# Nanobody design against ribonuclease VapC

Target, ribonuclease VapC from Alphaproteobacteria: MVIDGSAIVAFLRGDAHAERIEALLDDSPACHISAVTMVECRALLLARFGEEMLREFEKLVERAGIIIRPFDRVQSALAFNAYRRFGRGCGHPAQLSLTDCAAYALARSLDVPLLYTGQDFALTDVEPALV

Starting nanobody, numbered sequentially along the chain: EVQLVESGGGLVQAGGFLRLSCELRGSSFRFYSSAWFRQAPGKEREFVAGMGLFGDSVEFVKGRFTISRDNAKSTVYLQMSSLKPEDTAIYFCARWYGVLGLSKEENYAYWGRGTQVTVSS

Modelled complex:
């Protein structure tokens, strides 16, 4: 599965989804994260919660064996197509950001579900990992 | 049903040692935060020691007490040394999934029923 930043924040904050997210991390044969999502998470966690939360995020990626995937030409095309269909300002209720589209693009390029929380991706055609 | 079961409490002489155990039953998790709290008669429950999601981030109030875990047994331990009469309390274990606020009891989702520790002078 591919992991979106929304699931990372939910897990590290210990919110209502955290138990189910942990079970998925434990059961999945391979977990992937976009390099674009990595910089988004690092920046967000540092700014909102400080260095301690950032260190815990780095440990999560290492200890859960999460594979950081480069953002390549194929993903660039998939991300733009997702932005055109579901992006902020396109008239679609999903209102995906560019970094959301990078997570979407990785999930589509690998043909696997996306692990996310919240409403935005639910309004797209991506397969959810958290049901 | 998820259940935390404390054990290892009892009566001990001042200066003695105890190891408390907290076993998770009904489920097994690889990543969880855990803590020990205690409550003496007539007092509020207070934080004793906590351990973050990966077992390497620890917080404690007293250097005489150490927290550890064995993931194969789904068990968290509190090793108590140089015990004093003021350590007399009911000791509770707790578990949660978040990483910040290990000392905040309101963050913990699962609680044990407690084990009595009595330290005689």

All structures and binding effects described here are computed, and none has been measured.

## CDR1, CDR2 and their CDR3 partners

Step 1 applies Phe31Met/Asp56Lys/Ser57His to the starting nanobody, the initial reference. In CDR1, Phe31 lies against the target's Phe11, Arg63 and Ala64 and makes a backbone hydrogen bond to its Glu22. In CDR2, Asp56 forms salt bridges with target Lys59 and Arg63, and Ser57 hydrogen-bonds to target Glu56. Grafting these mutations onto the reference is predicted to loosen its grip greatly. No reliable pose emerges. A lysine facing positive charges is a plausible cause, as is the missing ring.

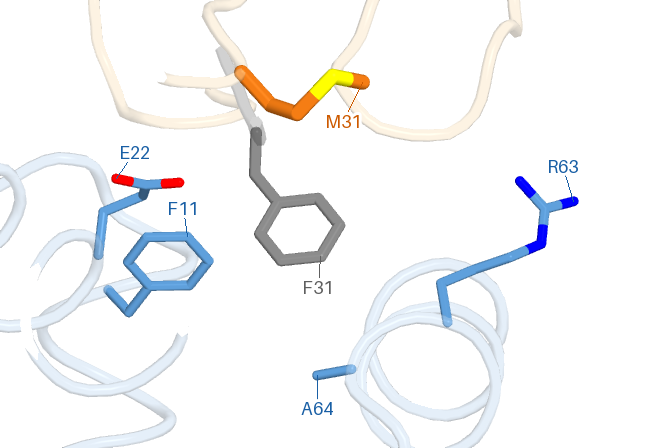
Phe31Met overlaid on the reference pose, with the old side chain gray, the new one orange, and target Phe11, Glu22, Arg63 and Ala64 blue. Here and below, any dashes link polar atoms that lie close in one sampled model; a bond that most other predictions lack is treated as absent in the text.

Step 2 is Arg30Leu/Leu100Phe. Arg30 in CDR1 rests on target Asp26 and bonds through its backbone to target Glu22, while Leu100 in CDR3 touches target Phe49, Glu52 and Met53. The pair is expected to weaken binding. The variant's placement is uncertain, but leucine may suit the acidic patch poorly, or phenylalanine may be too bulky.

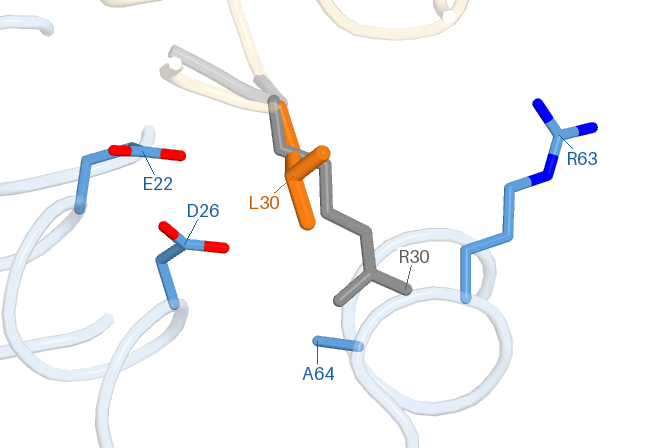
Arg30Leu with target Glu22, Asp26, Arg63 and Ala64.

Step 3 makes Phe54Glu/Asp56Gln in CDR2. Phe54 lies along a target helix at Glu56, Lys59, Leu60 and Arg63, beside the salt bridges of binder Asp56. Predicted binding under these mutations is severely impaired. No dependable complex results, probably because they remove both a ring covering the helix and the charge at position 56.

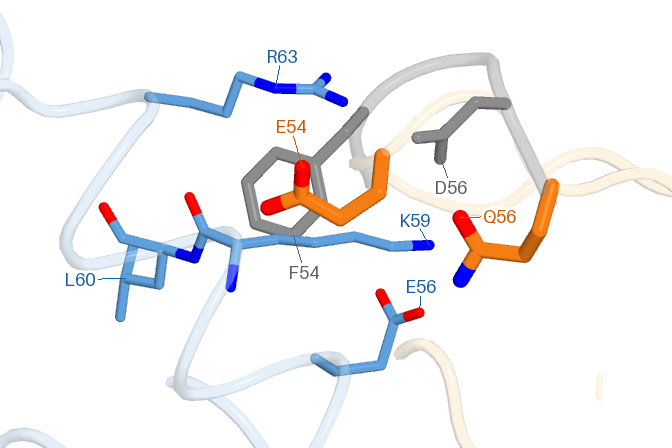
Phe54Glu/Asp56Gln overlaid on the reference pose, with target Glu56, Lys59, Leu60 and Arg63.

Step 4, Phe31Tyr/Tyr110Leu, changes the ring beside target Phe11 and a CDR3 tyrosine that hydrogen-bonds to target Glu19. Adding the pair to the reference sharply loosens its modelled grip. The pose is unresolved. A hydroxyl may be unwelcome at position 31, and leucine cannot supply the bond from position 110.

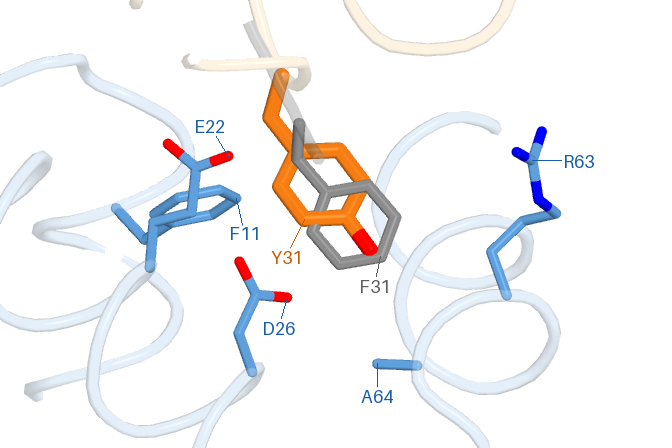
Phe31Tyr with target Phe11, Glu22, Asp26, Arg63 and Ala64.

## Around target Phe11, Gly14 and Glu19

Step 5 is Leu53Met/Lys104Arg/Ala109Lys. Leu53 in CDR2 touches target Phe11, while Lys104 and Ala109 in CDR3 have no lasting contact. The set is expected to improve binding, and it becomes the reference. Binder Met53 stays against Phe11, Arg104 remains unengaged, and Lys109 forms a salt bridge with target Glu19. That charge pair is the likeliest explanation, though it is not tested alone.

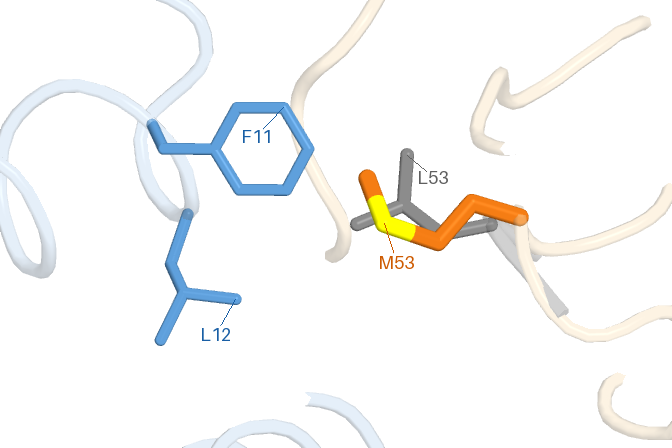
Leu53Met with target Phe11 and Leu12.

Step 6 makes Trp96Gln/Leu100Arg in CDR3. Trp96 covers target Gly14 and hydrogen-bonds to its backbone, and Leu100 meets target Glu52 and Met53. Computed binding under this pair is impaired. Gln96 holds no contact, and Arg100 lies against target Arg13 instead. Some contacts form elsewhere, but binder Asp56 loses its bridge to target Arg63. The polar replacements probably give up useful nonpolar packing.

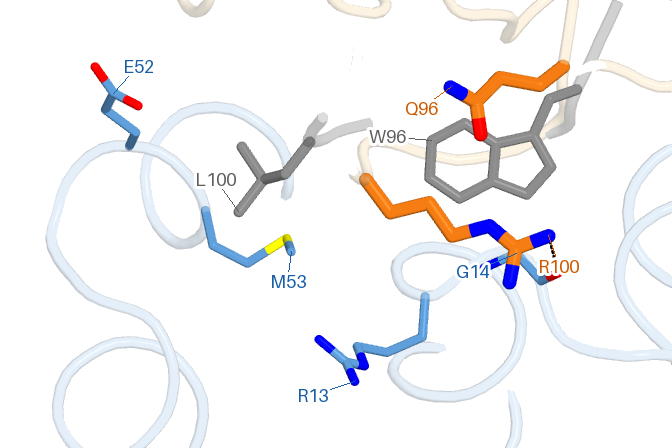
Trp96Gln/Leu100Arg with target Arg13, Gly14, Glu52 and Met53.

Step 7 is Phe31Leu/Tyr110Phe. In this reference, Phe31 sits among target Phe11, Glu22, Arg63 and Ala64, and Tyr110 still bonds to target Glu19. Grafting in the pair is predicted to loosen the grip greatly. The binder cannot be placed reliably. Both mutations are conservative, which suggests that the flat ring at 31, the hydroxyl at 110, or both are needed.

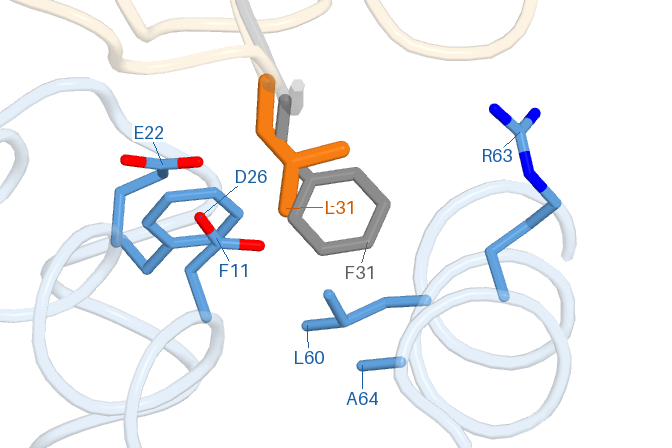
Phe31Leu with target Phe11, Glu22, Leu60, Arg63 and Ala64.

## The target helices bearing Glu22 and Arg63

Step 8, Phe31Tyr/Phe54Lys, alters both binder rings that lean on target Arg63, to which Phe54 also makes a backbone hydrogen bond. It is expected to weaken binding severely. There is no trustworthy pose to inspect, but target Lys59 and Arg63 could repel the lysine, and Tyr31 remains suspect, as in step 4.

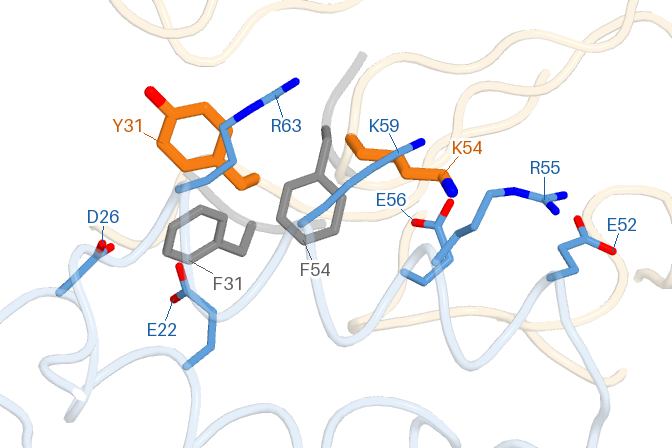
Phe31Tyr/Phe54Lys overlaid on the reference pose, with target residues including Glu22, Glu56, Lys59 and Arg63.

Step 9 is Arg30Trp/Trp96Ala. Arg30 here has a salt bridge to target Asp26 alongside its backbone bond to target Glu22, and Trp96 holds target Gly14. Modelled binding under these mutations is heavily impaired. No clear arrangement appears. Losing the charge pair, the indole over the loop, or both could account for this.

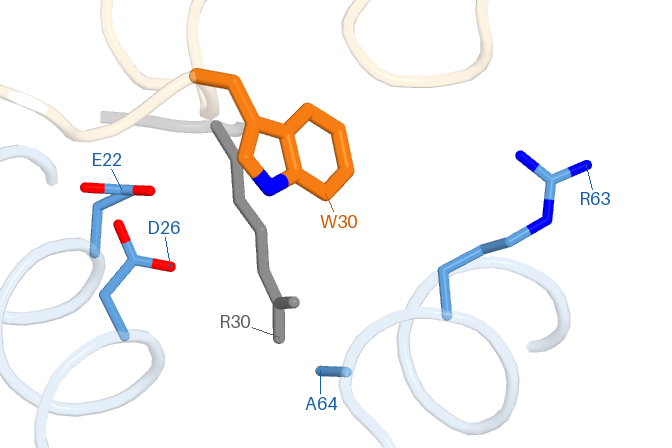
Arg30Trp overlaid on the reference pose, with target Glu22, Asp26, Arg63 and Ala64.

Step 10 is Phe29Leu/Phe54Leu. Phe29 in CDR1 lies over target Glu19 and Glu22, and Phe54 spans the target helix from Glu56 to Arg63. Placing these leucines in the reference greatly loosens its predicted grip. The pose is again uncertain. Since leucine is also hydrophobic, the breadth of a ring probably matters at one or both sites.

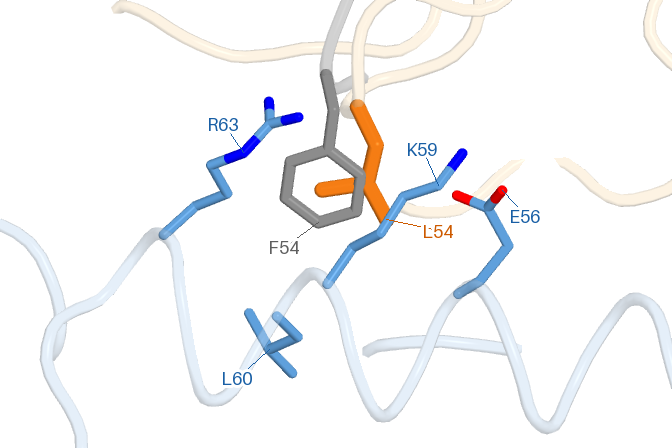
Phe54Leu overlaid on the reference pose, with target Glu56, Lys59, Leu60 and Arg63.

## CDR1 and the target surface from Leu12 to Ala23

Step 11, Phe29His/Gly98Asn, changes the ring over target Glu19 and Glu22 and a CDR3 glycine that only grazes target residues Phe11 to Gly14. It is expected to improve binding and becomes the reference. Asn98 rests on target Leu12 and hydrogen-bonds to its backbone, while His29 merely brushes Glu22. Binder Val99 loses its backbone bond to Leu12, and a close approach of like charges between binder Asp56 and target Glu56 disappears. The contacts point to Asn98 as the helpful mutation, without isolating it.

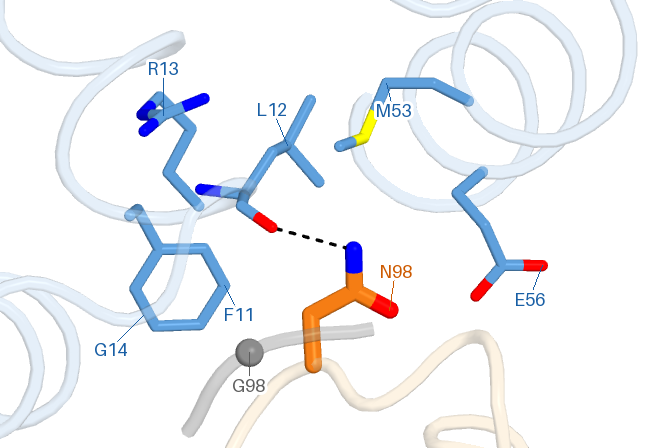
Gly98Asn with target Phe11, Leu12, Arg13, Gly14, Met53 and Glu56.

Step 12 makes His29Phe/Tyr32Phe in CDR1, where His29 skims target Glu22 and Tyr32 has no stable partner on the target. Predicted binding under this pair is greatly improved, and both mutations enter the reference. Phe29 now covers target Glu19, Glu22 and Ala23. Binder Met53 reaches target Leu12, and it and Phe54 gain backbone bonds to target Glu56, while Leu100 leaves target Glu52. The restored ring may add packing, and Phe32, still without a contact, may help seat the loops. Their shares cannot be separated.

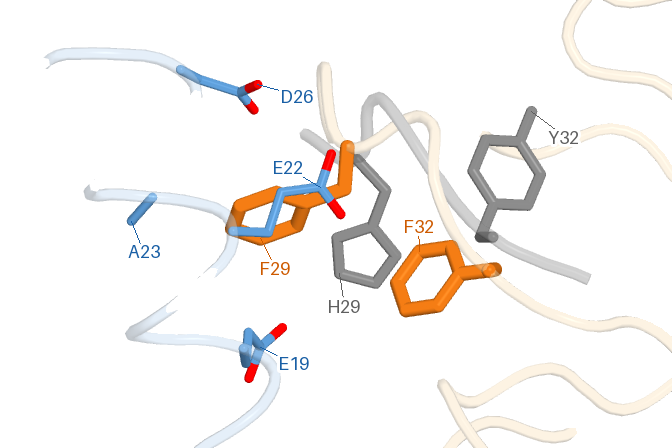
His29Phe/Tyr32Phe with target Glu19, Glu22, Ala23 and Asp26.

## The flanks at target Glu52 and Glu19

Step 13 is Ser34Ala/Val58Thr, at CDR1 and CDR2 positions that do not steadily touch the target. Grafting it onto the reference is predicted to loosen the grip. Thr58 gains a hydrogen bond to target Glu52, and Ser57 settles against target Glu56, so the contacts do not explain the loss. The cost may lie within the nanobody.

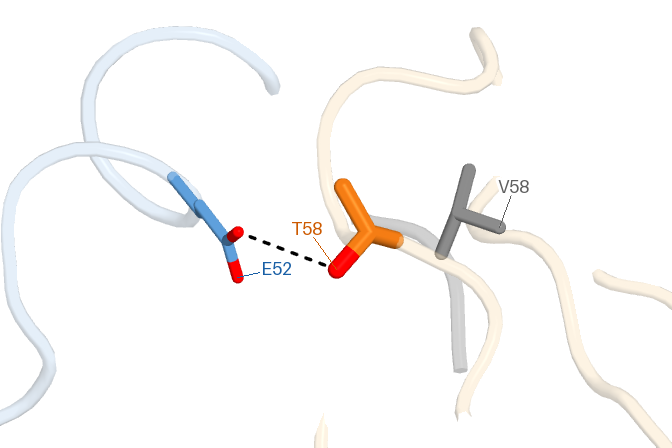
Val58Thr with target Glu52.

Step 14 is Arg30Lys/Ser57Arg/Leu100Val. Arg30 engages target Glu22, Asp26 and now the backbone of Arg63. Ser57 makes a backbone bond to target Glu56, and Leu100 sits on target Phe49 and Met53. The set is expected to weaken binding severely. Lys30 keeps Glu22 and Asp26 but misses Arg63, Arg57 disengages, and Val100 touches only target Glu52. Binder Phe31 and Met53 also lose contacts. Keeping charge at 30 and hydrophobicity at 100 may not suffice without reach, though Arg57 could also be responsible.

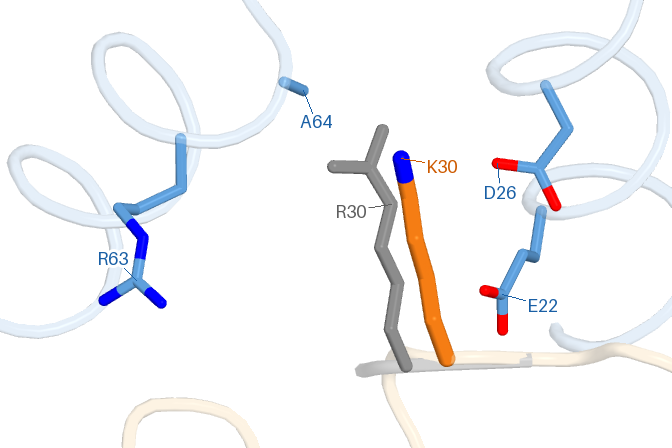
Arg30Lys with target Glu22, Asp26, Arg63 and Ala64.

Step 15 makes Trp96Thr/Tyr97Phe/Tyr110Arg in CDR3. Trp96 contacts target Gly14 and Glu19, and Tyr110 bonds to the latter. Tyr97 lies among target Phe11, Ala18, Glu19 and Glu22, hydrogen-bonding to Glu22. Computed binding under these mutations is strongly impaired. Thr96 loses touch, Phe97 keeps the packing without the bond, and binder Arg30, Phe31 and Met53 shed contacts. Binder Arg110 and Arg95 form salt bridges with Glu19, but these apparently cannot replace the lost rings and hydrogen bonds.

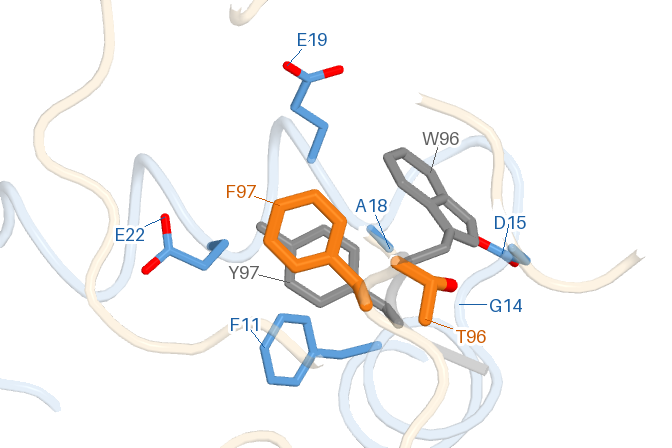
Trp96Thr/Tyr97Phe with target Phe11, Gly14, Asp15, Ala18, Glu19 and Glu22.

Step 16 is Asp56Pro/Leu100Met. Binder Asp56 now bridges to target Arg55 and Lys59 and makes a backbone bond to target Glu56, despite their like charges. Leu100 rests on target Phe49 and Met53. Adding the pair to the reference loosens its modelled grip. Met100 keeps the same partners, but Pro56 only brushes target Glu52 and Arg55, and Arg30 loses its bond to target Arg63. Proline, with neither a charge nor a backbone NH, is the likelier cause.

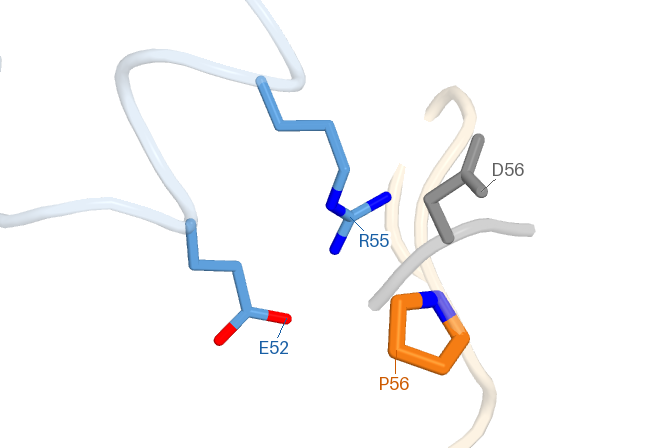
Asp56Pro with target Glu52 and Arg55, the reference binder overlaid on the variant's pose.

## The whole interface

The best design is the reference from step 12, which is predicted to bind far better than the start. It carries Tyr32Phe/Leu53Met/Gly98Asn/Lys104Arg/Ala109Lys, with position 29 back at phenylalanine.

Final sequence: EVQLVESGGGLVQAGGFLRLSCELRGSSFRFFSSAWFRQAPGKEREFVAGMGMFGDSVEFVKGRFTISRDNAKSTVYLQMSSLKPEDTAIYFCARWYNVLGLSREENYKYWGRGTQVTVSS

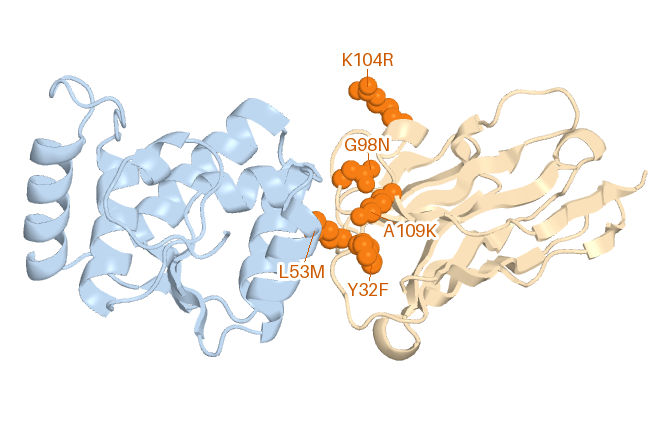
The final complex, with the target pale blue, the binder pale orange and the side chains that differ from the start as orange spheres.

The predictions favor a binder that lays aromatic rings across this mostly helical surface, although every step combines mutations, so single-position preferences are inferences. Phe31 fits between target Phe11 and Arg63, Phe54 covers the target helix around Leu60, and Phe29 lies over target Glu19 to Ala23. In CDR3, the favored rings also donate hydrogen bonds: Trp96 to target Gly14, Tyr97 to target Glu22 and Tyr110 to target Glu19.

Around them, the predictions favor complementary charges, with Arg30 facing target Asp26, Asp56 facing target Arg55 and Lys59, and Lys109 facing target Glu19. Binder Met53, Val99 and Leu100 supply nonpolar cover for target Phe11, Leu12, Phe49 and Met53. Phe32 and Asn98 are worth keeping because they accompany predicted gains, though neither holds a steady contact in the final complex.

The mutations to avoid are those that replace the rings at 31, 54, 96 or 110, remove the charges at 30 or 56, or displace Leu100. Even conservative swaps appear in large predicted losses, and a new hydrogen bond or salt bridge does not by itself signal a better design.